The target was an antibiotic biosynthesis monooxygenase from Bacteroidota.

Target sequence: MMRKIKIAKTGLAFPILILTVQTLVSCTKPAVQMESHQKVRLAKLIIDSTQLETYQAMLKEEIEASMRLEPGVMTLYAVAEKDNPAHITILEIYASEDAYKIHLQTPHFIKYKTGTKDMVKSLELVETIPLIPDMKIK

Starting nanobody: QVQLVESGGGLVQAGGSLRLSCVVSGSIGDFTILGWYRQAPGKQRELVAAIGYLGGTDYVDSVKGRFTISKDNAKKTVYLQMNSLKPEDTADYFCNLLPDTDITDGVWGQGTQVTVSS

In silico complex, binder last:
Amino acid sequence: MMRKIKIAKTGLAFPILILTVQTLVSCTKPAVQMESHQKVRLAKLIIDSTQLETYQAMLKEEIEASMRLEPGVMTLYAVAEKDNPAHITILEIYASEDAYKIHLQTPHFIKYKTGTKDMVKSLELVETIPLIPDMKIK
Amino acid sequence: QVQLVESGGGLVQAGGSLRLSCVVSGSIGDFTILGWYRQAPGKQRELVAAIGYLGGTDYVDSVKGRFTISKDNAKKTVYLQMNSLKPEDTADYFCNLLPDTDITDGVWGQGTQVTVSS
């Protein structure tokens, strides 16, 4: 009776469970997620030209906060057409779909989205496929 | 197809509290932002508070620390708890549902009046 209980409870189960936990730690998330499951899209916007300066200030604040605070936001690269500056395109790269979902819940995104809704005349969201999957924005 | 019905407005003395409710009928999509806006007479409608799909919040500075937005997904209801009310909080309060789609204005409720007497 007494020999079987001590051998079964103390020796083998805990070392194996510790090793399985360490295997989970060896799955480094950042590099695999960035290479495998990035979300890449274009946001194409037409802004009310009478509110363009205000919109750009709010967009700048949102992008700067996103890039500073969210490791899952790889880039939010915004450009305006030179001869038609109310036409704005943003290249959006997120480390994963989960990083995108987290981004949508941040105070800085919510502030931007709700604060600019009356300034945006048109929004087109274009899902894209990276042509060079490991390309970095220098 | 989505409709928003606000309630809970009324007359309250300065320093008092009110809780606004907004019941959503129809389907609430993923990634939706729910918000409370207000419009005082002769003024533009302004954001008061917003809550995202996973519970992230934002507030206009004038209400931070006094107002709290929350939601109950099971009841499809968003709330605005308004504490330490001031006469300048007097306005029509509107609920808005803003989907993560190409629709830029979202869906509005009819509003509920809040009057704060001095």

Every structure and outcome here was computed, and none was confirmed by experiment.

## Design 1: Y53R

Binder Y53, in CDR2 (numbering is sequential along each chain), made a backbone hydrogen bond to target Q105. The predicted verdict on Y53R was a badly impaired binder, so the starting sequence remained the working design. No reliable pose emerged to explain this, though added positive charge may suit this lysine-rich surface poorly.

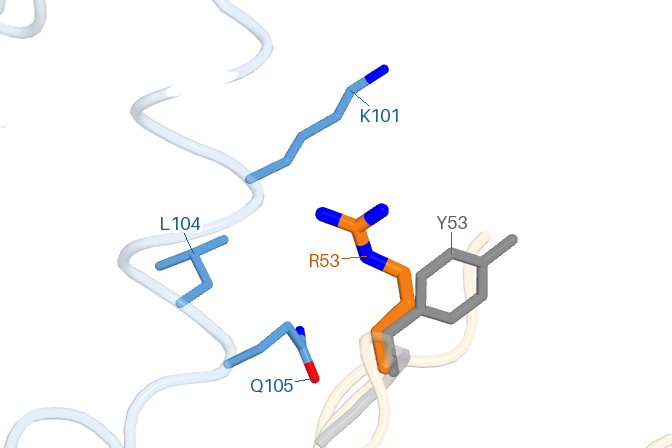
Y53R laid onto the earlier pose, with the old side chain gray, the new one orange and target K101, L104 and Q105 blue. The close-ups each come from a single predicted structure, whose polar contacts are dashed; the text counts only contacts that most of the models share.

## Design 2: I33L/L98Y

I33 in CDR1 rested against target I110 and K113, and L98 in CDR3 against target K113 and K117. Carrying I33L/L98Y, the modelled complex appeared less stable, and the pair was dropped. The binder could not be placed with certainty. Either change of shape might have disturbed the packing.

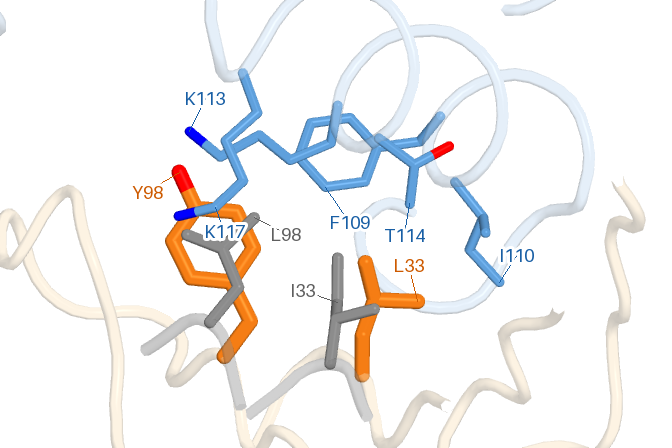
I33L/L98Y with target I110, K113 and K117.

## Design 3: D58E

D58 in CDR2 lay against target I110 and K111. Adding D58E was expected to make little difference to binding, and it was not kept. Glutamate touched the same two residues, suggesting that a longer acid offered nothing extra.

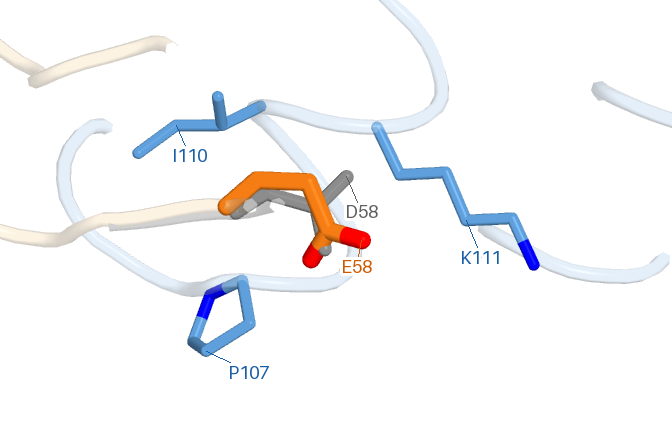
D58E beside target P107, I110 and K111.

## Design 4: N96R/D100N

In CDR3, N96 only grazed target K117, while D100 hydrogen-bonded to target Y100. The N96R/D100N variant was predicted to be an equivalent binder and was set aside.

R96 still only grazed K117, and N100 leaned on target L104. Contacts shifted elsewhere too: for instance, a backbone hydrogen bond to target K117 passed from binder D105 to I103. The gains and losses may have cancelled.

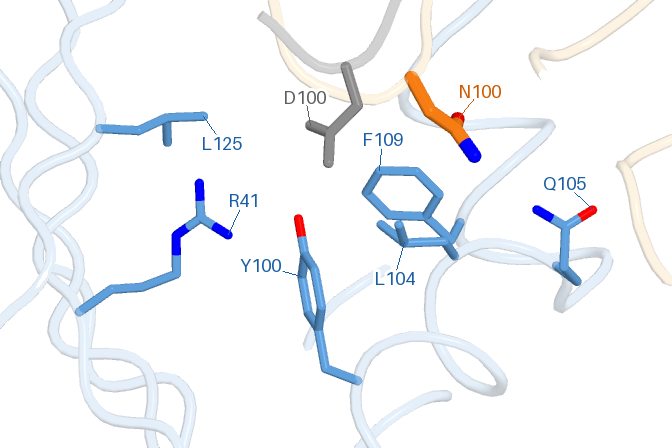
D100N with target Y100, L104 and F109.

## Design 5: I33R/L98K

I33R/L98K put positive charges in place of two hydrophobic residues that between them covered target I110, K113 and K117. With both mutations, the computed complex looked far less stable than the working design, which stood. There was no trustworthy pose, but crowding positive charges against target lysines is a plausible cause. Neither mutation can be blamed individually.

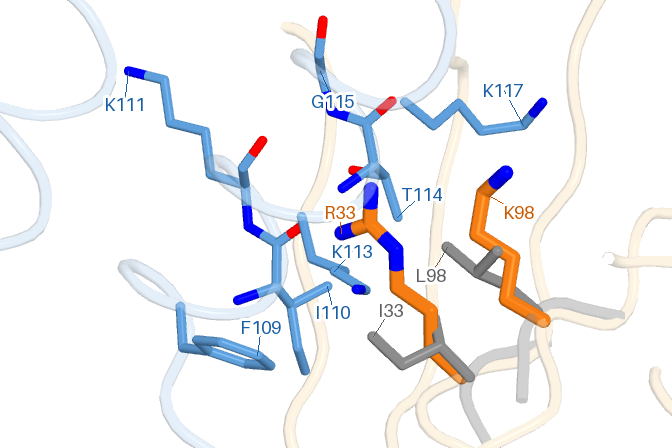
I33R/L98K laid onto the earlier pose, near target I110, K113, T114 and K117.

## Design 6: L98V

L98V shortened the binder side chain that lay along target K113 and K117. It was expected to weaken binding, so leucine stayed. The binding geometry was left uncertain. Lysine has a long hydrocarbon stem below its charge, and leucine may reach those stems better than the shorter, beta-branched valine.

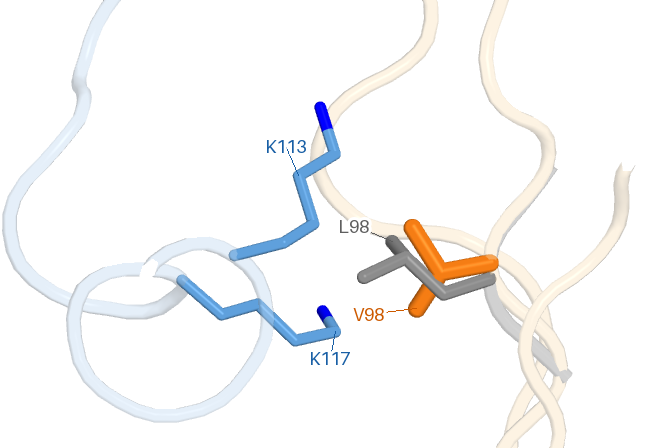
L98V beside target K113 and K117.

## Design 7: D105Q

D105 in CDR3 made a salt bridge and a backbone hydrogen bond with target K117, but also sat near the negative charge of target D118. The predicted verdict on D105Q was a comparable binder, and D105 was retained. Glutamine barely reached K117. Perhaps relief from repulsion offset the lost bonds, or they had contributed little.

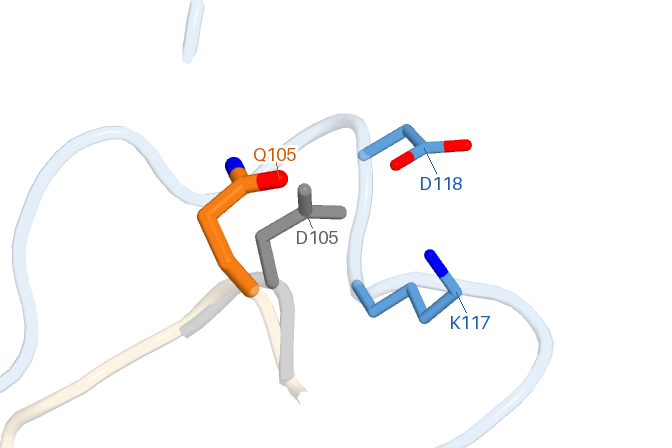
D105Q with target K117 and D118.

## Design 8: D58Y

D58Y put an aromatic ring where the binder's aspartate had touched target I110 and K111. Carrying it, the modelled complex appeared far more stable, and this became the working design.

Y58 packed against the same pair, and binder G56 gained a backbone hydrogen bond to target Q105. A broad ring probably covered the isoleucine and the lysine stem better than either acid had, and may have helped seat CDR2.

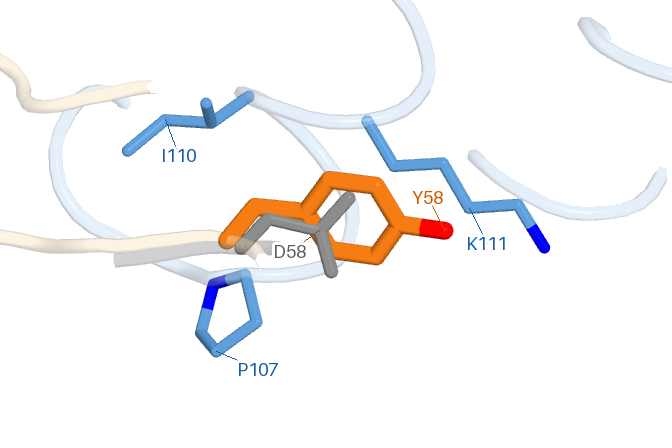
D58Y beside target P107, I110 and K111.

## Design 9: Y58R

Y58R exchanged that ring, lying on target I110 and K111, for a flexible, positive side chain. Binding was predicted to become much weaker, so tyrosine stayed. No dependable pose was found. Arginine may have given up the ring's packing while also repelling K111.

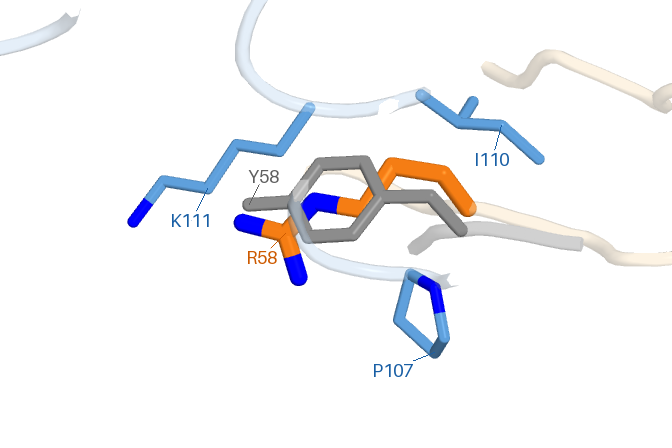
Y58R with target P107, I110 and K111.

## Design 10: G106D

G106 in CDR3 had no consistent contact with the target. The G106D variant was predicted to be a greatly improved binder, and the mutation joined D58Y in the working design.

D106 packed against target K117 and formed a salt bridge with it, despite lying near target D118. Binder D105 lost both its bonds to K117, and framework Y37 lost a hydrogen bond to the backbone of target T114. The salt bridge had effectively moved along one residue, so position 106 may present an acid at a better angle. Replacing glycine could also have stiffened the loop.

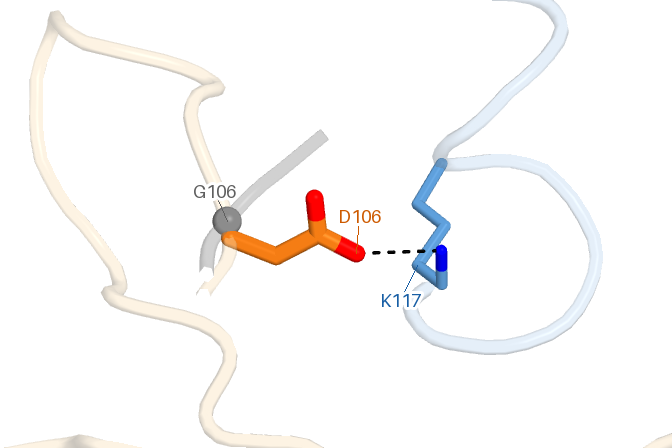
G106D beside target K117.

## Design 11: Y58F/L98H

In the working design, Y58 now touched target P107, I110 and K111, while L98 touched target K113 and K117. With Y58F/L98H, the computed complex looked much less stable, and neither mutation was kept.

F58 held on to I110 and K111 but not P107, and H98 retained only K113. The earlier L98V result makes histidine a reasonable suspect, but the loss of the tyrosine hydroxyl was never tested alone.

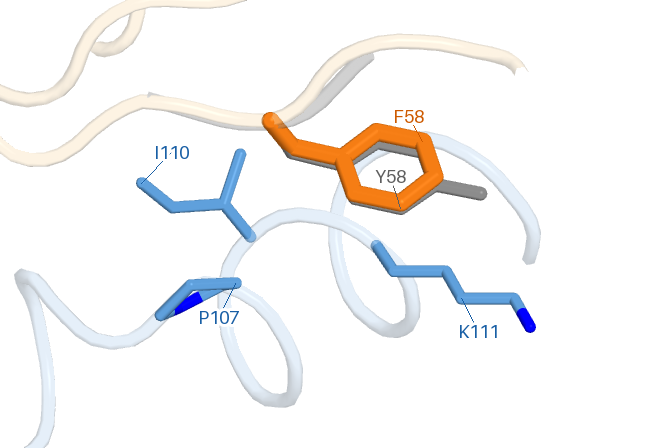
Y58F with target P107, I110 and K111.

## Design 12: Y58G

Y58G removed the binder side chain spanning target P107, I110 and K111. It was expected to weaken binding sharply and was discarded.

G58 only brushed I110, and binder F31 lost contact with target K101. Binder I33 and Y37 gained contacts with target T114, while binder R45 came near the like-charged target K117. The emptied patch probably dominated, supporting the idea that position 58 needs a ring's surface.

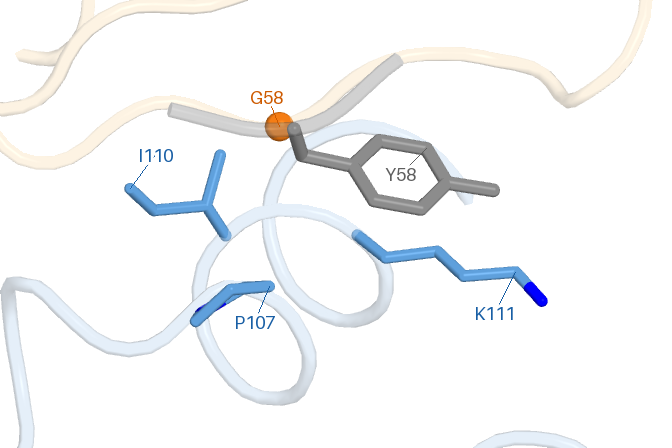
Y58G beside target P107, I110 and K111.

## Design 13: G55I

G55 in CDR2 made a backbone hydrogen bond to target Q105. The predicted verdict on G55I was an impaired binder, so glycine stayed.

I55 scarcely touched Q105, and its neighbours L54 and G56 lost their backbone bonds to that residue as well. Glycine permits backbone angles that isoleucine resists, so the mutation likely reshaped the turn around Q105.

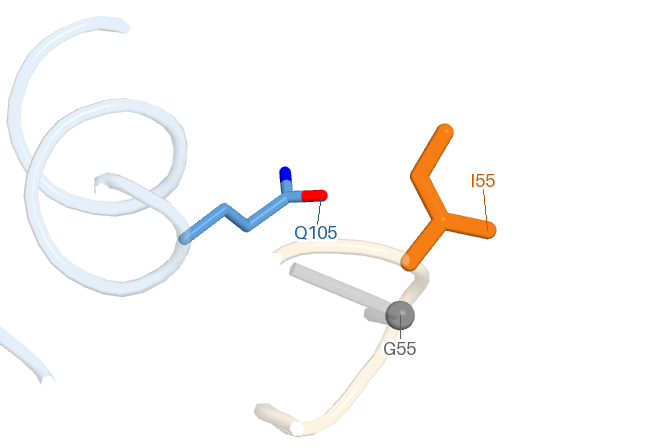
G55I beside target Q105.

## Design 14: F31E/D100V

F31 in CDR1 rested on target K101 and L104, while binder D100 now only skimmed target Y100, L104 and K113. Carrying F31E/D100V, the modelled complex appeared more stable, and both mutations entered the working design.

E31 hydrogen-bonded to target Y100 and packed against it and L104. V100 settled against target L104, F109 and K113. Binder I33, L98 and T101 also gained contacts with target I110, T114 and L125, respectively. Valine plausibly suited this largely nonpolar patch better than aspartate, while glutamate gave the target tyrosine a polar partner, but their contributions could not be separated.

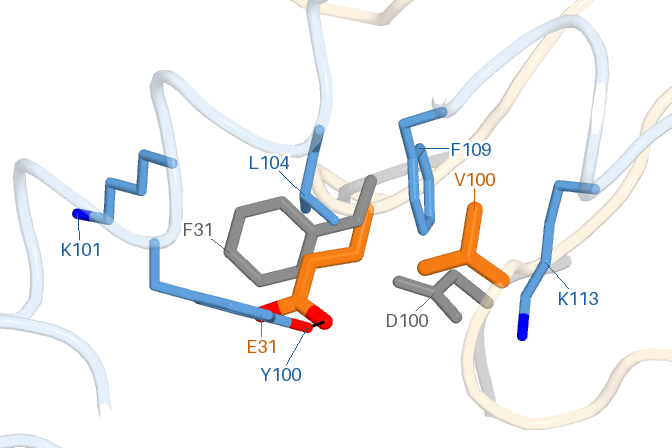
F31E/D100V with target Y100, K101, L104, F109 and K113.

## Design 15: D105F

By this point, binder D105 had no lasting contact with the target. Adding D105F was predicted to leave binding about the same, and it was not kept. Phenylalanine found no steady partner either, which suggests that this side chain mattered little to the interface.

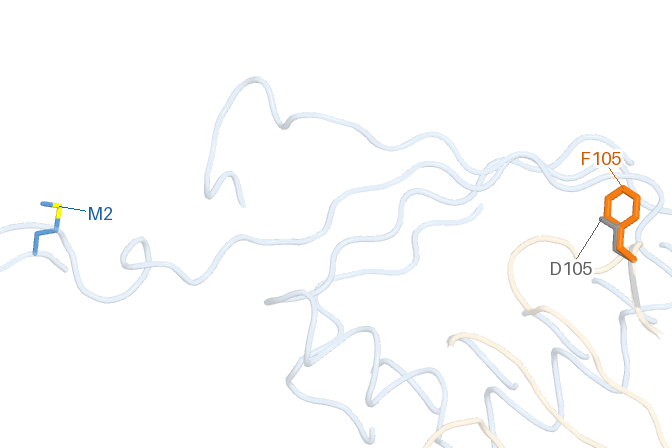
D105F with target M2.

## What the predictions favored

The best design carried F31E/D58Y/D100V/G106D. It was predicted to bind far better than the starting nanobody, and its interface was modelled with confidence.

Final sequence: QVQLVESGGGLVQAGGSLRLSCVVSGSIGDETILGWYRQAPGKQRELVAAIGYLGGTYYVDSVKGRFTISKDNAKKTVYLQMNSLKPEDTADYFCNLLPVTDITDDVWGQGTQVTVSS

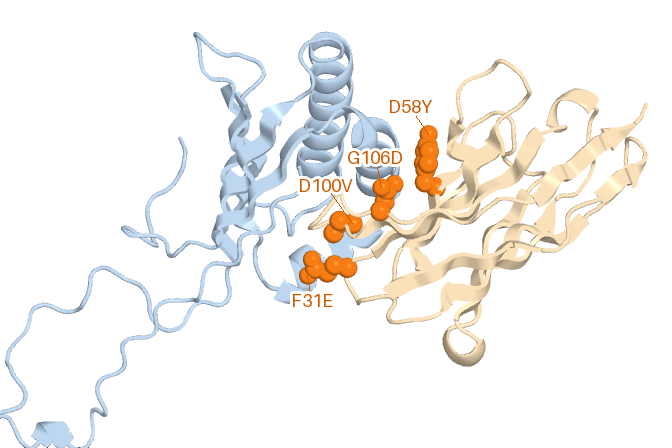
The whole final complex, with the target pale blue, the binder pale orange and the side chains changed from the start as orange spheres.

The predictions favored a binder that covered the nonpolar parts of the target's helical surface from Y100 to K117, lysine stems included, with a few well-placed polar contacts. The largest gains came from tyrosine at binder position 58, over target P107, I110 and K111, and aspartate at 106, paired with target K117. Placement of that acid seemed to matter, since the one at 105 could be replaced with little effect.

Between those anchors, the predictions favored keeping the binder's aliphatic I33 and L98 against target I110, K113, T114 and K117, with more direct evidence for L98. They also favored binder E31 and V100, as a pair, around target Y100, L104 and F109, and glycine at 55, where the CDR2 backbone bonded to target Q105.

The changes to avoid were arginine at binder position 53 or 58, positive charges at 33 and 98 together, removing the ring at 58, replacing L98, and putting a bulky branched residue at 55.